# Side-chain preferences at a nanobody interface with YtxJ

The starting design is a 121-residue nanobody that sits against the bacillithiol system protein YtxJ of Bacillaceae, using all three CDR loops and part of its framework.

Target sequence: MHKISTVEEFEEILQKGKQFAFLKHSTTCPISAHAYEEYTAFAHEHEEVPTYYLHVQEARPLSAHIAETFNIKHESPQVFVFENGEPKWNASHSNITSGALTEQTQK

Starting design: QWQLVESGGGLVQAGGSLRLSCTASGFTYRIDDMGWYRQTAGNEREWVAFIDIERGGIYADSVEGRFTISRDNAKNTVYLQMNSLKPEDTAVYYCAADVWDEEELTEDMYWGQGTPVTVSS

Numbering is sequential along each chain and follows no antibody scheme; residues belong to the binder unless assigned to the target. W47, F50 and I58 cover a nonpolar patch at target P30 and I31, while D52 hydrogen-bonds to target S94. R30 forms a salt bridge with target E75, and CDR3 reaches target R60, H74 and S76. All structures and binding effects described here are computed predictions, not experimental findings.

## 1. F50I and E102Y

F50 rests on target P30 and I31, whereas E102 has no steady contact. When F50I and E102Y are modeled, the complex is destabilized. No reliable pose emerges, so a cost from losing the aromatic ring remains conjecture.

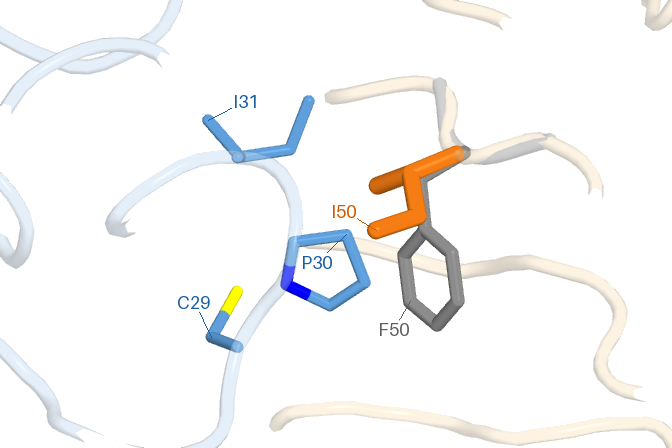
F50I overlaid on the earlier pose beside target C29, P30 and I31, with the old side chain gray, the new one orange and the target blue. Throughout, dashed lines are the polar contacts of just the one model drawn; the text goes by what most predictions agree on, which may be fewer bonds.

## 2. I53T, T106Y and E107R

I53 lacks a steady partner, T106 touches target R60, and E107 hydrogen-bonds to target S76. Relative to the running best, still the starting design, predicted affinity is lowered. The candidate's placement is too uncertain to show why.

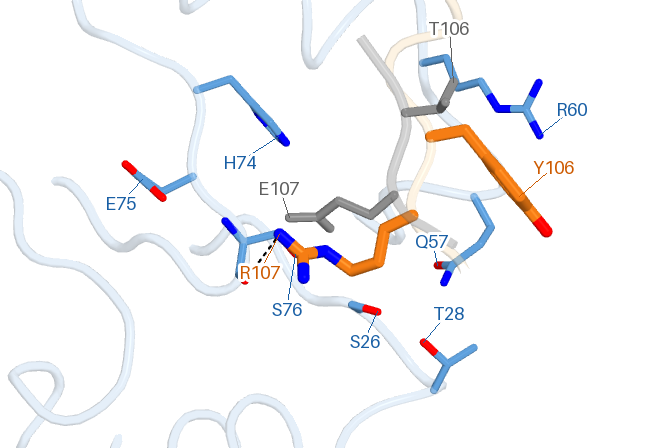
E107R and T106Y with target Q57, R60, H74 and S76.

## 3. D52H, I58G and D98I

D52 engages target H93 and S94, I58 covers target P30, I31 and H34, and D98 grazes target C29. These edits render the modeled binder less sticky. Glycine presumably gives up nonpolar contact, though no dependable structure confirms this.

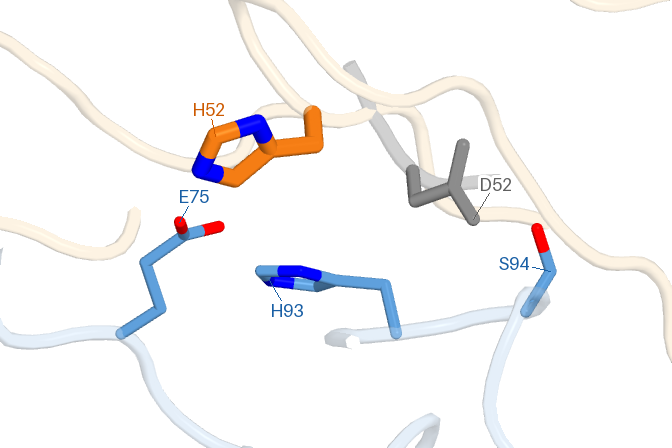
D52H with target E75, H93 and S94.

## 4. E54S and M109W

E54 hydrogen-bonds to target N95, and M109 brushes target T28, C29 and P30. Modeling suggests that the edited binder loses affinity. Its position is unresolved, leaving the cause open.

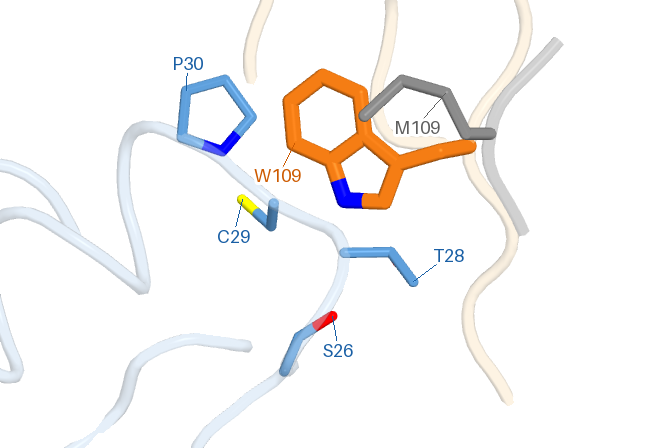
M109W with target S26, T28, C29 and P30.

## 5. R30F and D98P

R30 pairs with target E75 near the like-charged target K73, and D98 skims target C29. This candidate is predicted to bind less tightly than the running best. A lost salt bridge or a proline-constrained CDR3 could be responsible, but the geometry is uncertain.

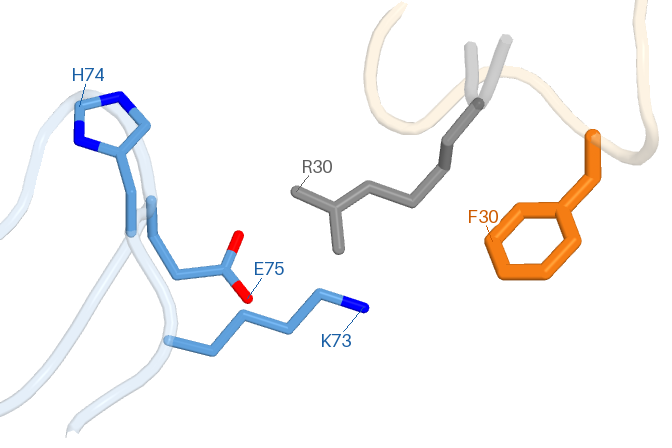
R30F overlaid on the earlier pose, with target K73, H74 and E75.

## 6. R30E, D52N, T106D and E107S

The original residues contact target E75, S94, R60 and S76, respectively. When all four edits are modeled, the complex is destabilized. Without a trustworthy pose, the loss cannot be traced to any contact.

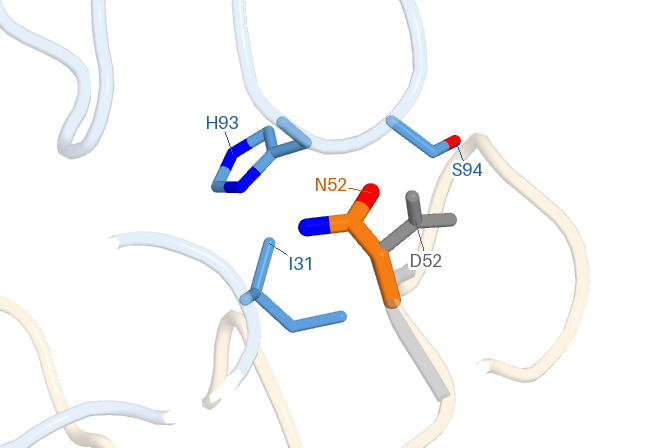
D52N overlaid on the earlier pose, with target I31, H93 and S94.

## 7. D33N, L105F and T106L

D33 touches target I31 and hydrogen-bonds to target H93. L105 grazes target R60 and A64, and T106 meets target R60. Relative to the running best, predicted affinity is raised, and all three edits are carried forward.

N33 now lies against target C29 and I31, F105 against target S63, A64 and H74, and L106 against target Q57 and R60. E104 gains a salt bridge and a backbone hydrogen bond with target R60. Broader nonpolar coverage and one less charge beside target I31 plausibly help, although no edit is isolated.

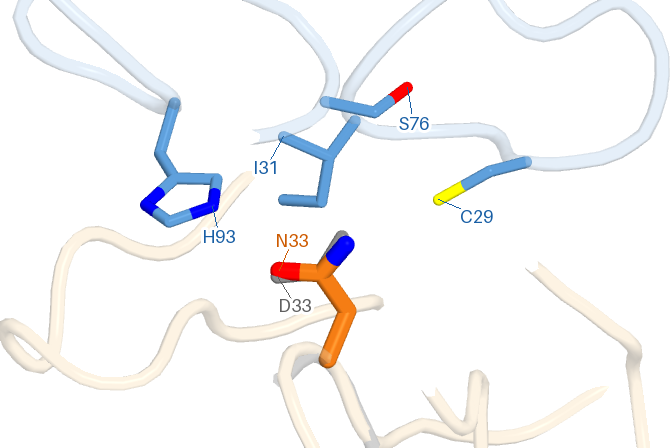
D33N with target C29, I31, S76 and H93.

## 8. Y29G and D98E

Y29 makes no steady contact, while D98 now rests on target C29. The edits render the modeled binder stickier, and both are kept. E98 still touches target C29, and E107 gains a hydrogen bond to the backbone of target S76. Glutamate's reach or glycine's flexibility may help, but the contacts offer no clear explanation.

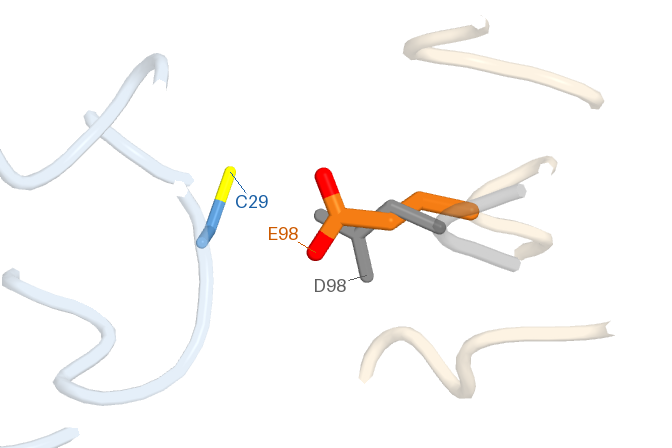
D98E with target C29.

## 9. R30E and I58L

R30 now hydrogen-bonds to the backbone of target H74, and I58 covers target P30, I31 and H34. Modeling suggests that the edited binder loses a great deal of affinity.

E30 forms a salt bridge with target K73, and L58 keeps isoleucine's partners. However, the backbone bond disappears, E104 loses its salt bridge, and L106 leaves target V56 and Q57. An attractive charge pair apparently cannot offset the wider disturbance.

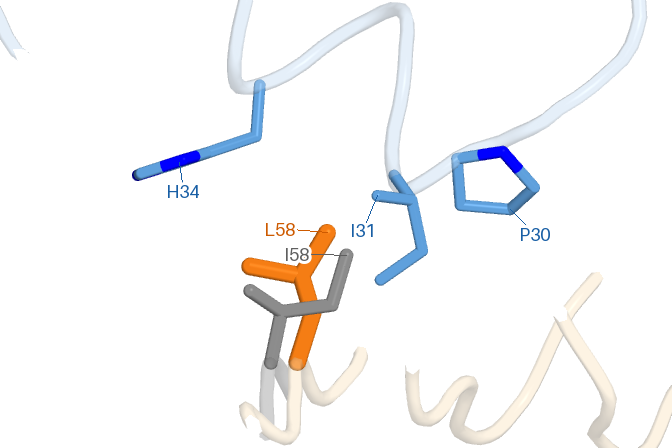
I58L with target P30, I31 and H34.

## 10. R30S and L106Q

R30 bonds to the backbone of target H74, while L106 spans target V56, Q57 and R60. This candidate is predicted to bind less tightly than the running best. S30 has no steady partner, and Q106 retains only target R60, suggesting that lost reach and nonpolar coverage outweigh relief from repulsion near target K73.

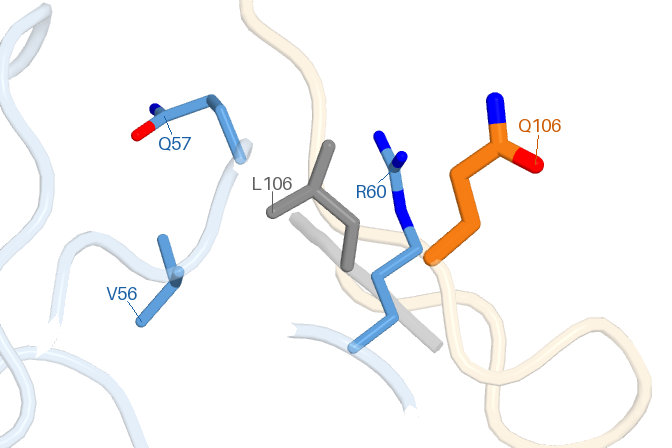
L106Q with target V56, Q57 and R60.

## 11. I53T, W100Y, E107Q and D108T

I53 grazes target H93, W100 leans on target H74, E107 hydrogen-bonds to target H74 and S76, and D108 has no steady contact. When these edits are modeled, the complex is stabilized, making this the running best.

Y100 preserves the aromatic contact. Q107 keeps the bond to target H74 and fits against target V56 and S76, while N33 gains a bond to the backbone of target S76. T53 and T108 remain peripheral. A neutral amide may settle here more easily than a carboxylate, but credit belongs to the group.

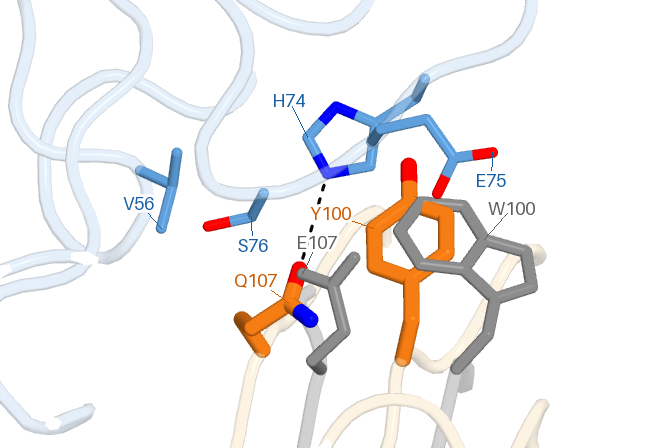
E107Q and W100Y with target V56, H74, E75 and S76.

## 12. F50I and G56R

F50 covers target P30 and I31, and G56 scarcely reaches target I31 and S94. Relative to the running best, predicted affinity is sharply lowered. I50 keeps the same partners and R56 hydrogen-bonds to target S94 and N95, but E98 loses a bond to target S26. Both candidates containing F50I fare worse, hinting that the broad ring matters.

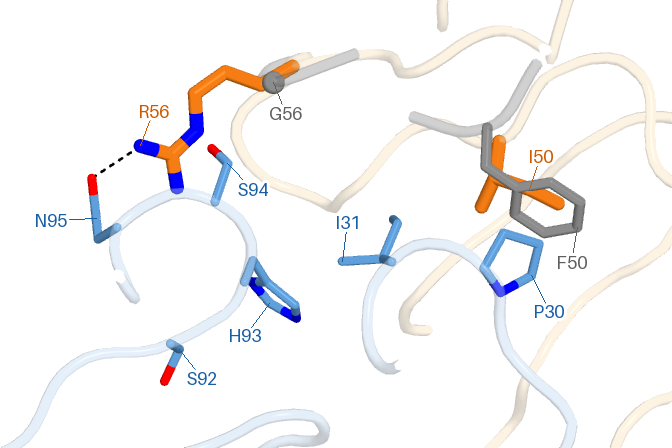
F50I and G56R with target P30, I31, S94 and N95.

## 13. F50E, E54Y and E98M

F50 lies on target P30 and I31, while E54 and E98 hydrogen-bond to target N95 and S26, respectively. The edits render the modeled binder far less sticky. No credible pose results, although a charge on the nonpolar patch would probably be costly.

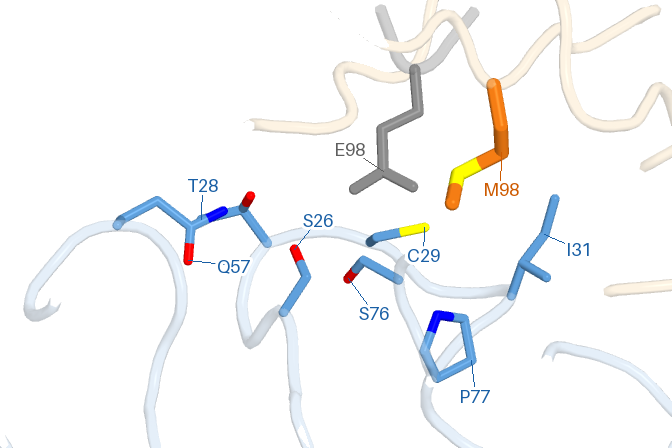
E98M with target S26, T28, C29 and S76.

## 14. D52S and E98D

D52 hydrogen-bonds to both the backbone and side chain of target S94, and E98 bonds to target S26. Modeling suggests that the edited binder loses affinity. S52 still touches target H93 and D98 target C29, but those hydrogen bonds vanish, probably because the shorter side chains cannot reach.

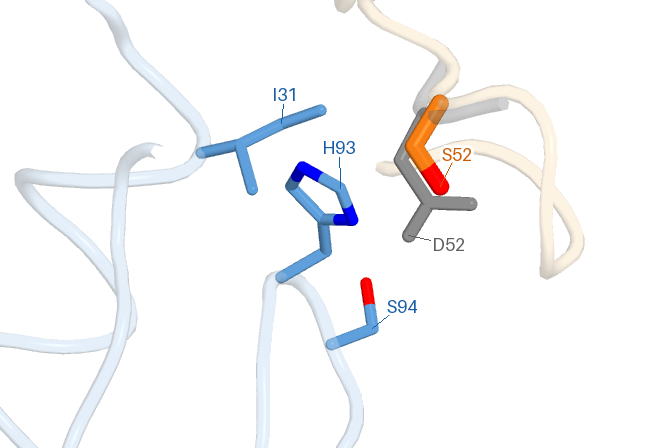
D52S with target I31, H93 and S94.

## 15. D52T, E54Y and I58F

D52 and E54 bond to target S94 and N95, respectively, and I58 meets target P30, I31 and H34. This candidate is predicted to bind far less tightly than the running best. Its placement is unreliable, so lost bonds and crowding are only possible causes.

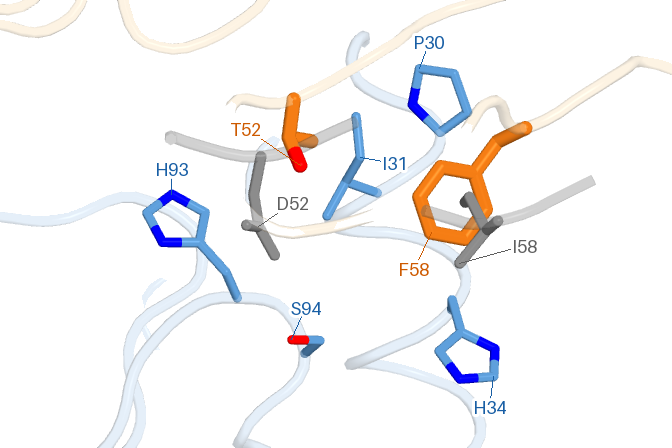
I58F and D52T with target P30, I31, H34 and S94.

## 16. T53N, I58Y, L106D and M109Y

T53 brushes target H93, I58 covers the nonpolar patch, L106 touches target R60, and M109 touches target C29. When these edits are modeled, the complex is strongly destabilized.

N53, Y58 and Y109 hydrogen-bond to target H93, S94 and T28, respectively, and D106 forms a salt bridge with target R60. Yet Y58 leaves target P30, N33 and Y109 miss target C29, and the bonds from N33 and E98 disappear. The new polar contacts seem to come at the expense of the central fit.

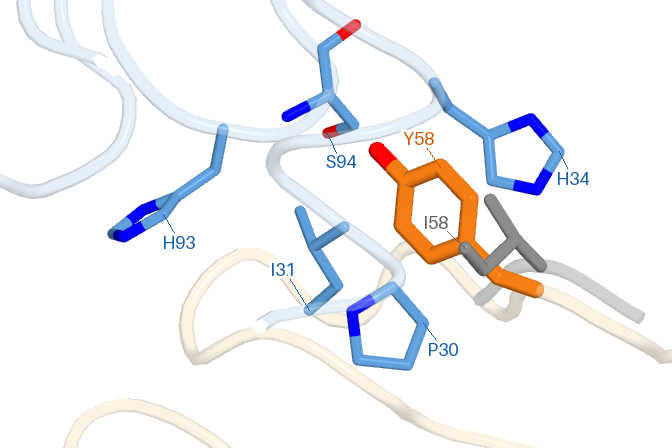
I58Y with target P30, I31, H34 and S94.

## 17. R55G and G57A

Neither R55 nor G57, both in CDR2, steadily contacts the target. Relative to the running best, predicted affinity is raised, and both edits are kept. The new residues also lack steady contacts, but D32 now touches and hydrogen-bonds to target H93, suggesting an indirect effect through loop shape.

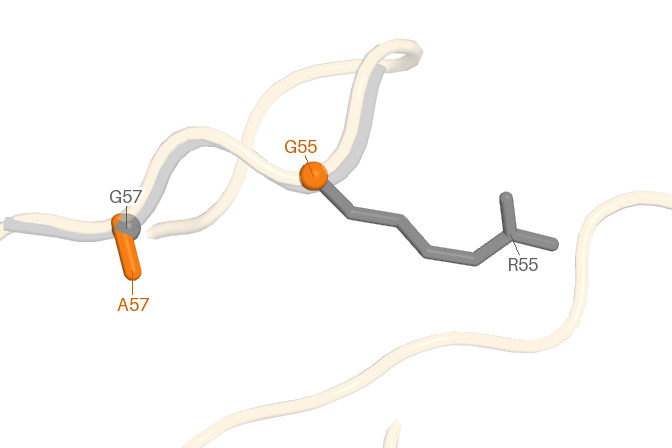
R55G and G57A, with no target residue close enough to be drawn.

## What the target asks of a binder

Candidate 17 is the best overall, with a confidently modeled interface and far better predicted binding than the start. It carries Y29G, D33N, I53T, R55G, G57A, D98E, W100Y, L105F, T106L, E107Q and D108T.

Final design: QWQLVESGGGLVQAGGSLRLSCTASGFTGRIDNMGWYRQTAGNEREWVAFIDTEGGAIYADSVEGRFTISRDNAKNTVYLQMNSLKPEDTAVYYCAAEVYDEEEFLQTMYWGQGTPVTVSS

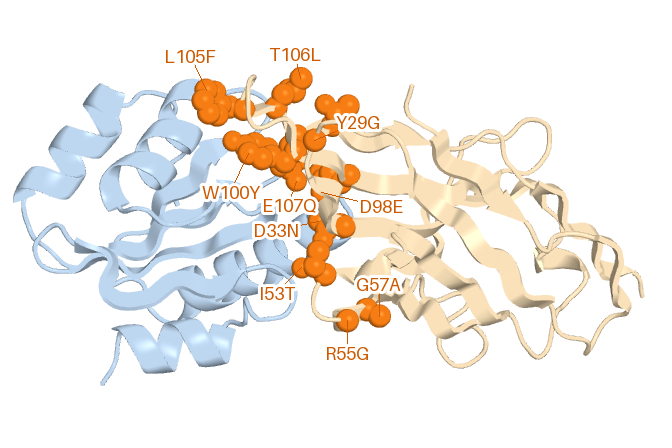
The final complex, with the target pale blue, the binder pale orange and side chains that differ from the start as orange spheres.

Because edits always come in groups, preferences at single positions are inferences. The predictions favor nonpolar coverage of target C29, P30 and I31, shared among W47, an aromatic F50, a branched I58 and M109. Around this center they favor hydrogen-bonding side chains of suitable length: D52 for target S94, E98 for target S26, N33 for target S76, D32 for target H93, and R30 and Q107 for target H74. CDR3 adds an aromatic Y100 against target H74, with hydrophobic F105 and L106 against target A64 and R60.

The predictions disfavor replacing R30, F50, D52 or I58, shortening E98, and making position 106 polar. They also weigh against adding a salt bridge or hydrogen bond at the cost of existing packing.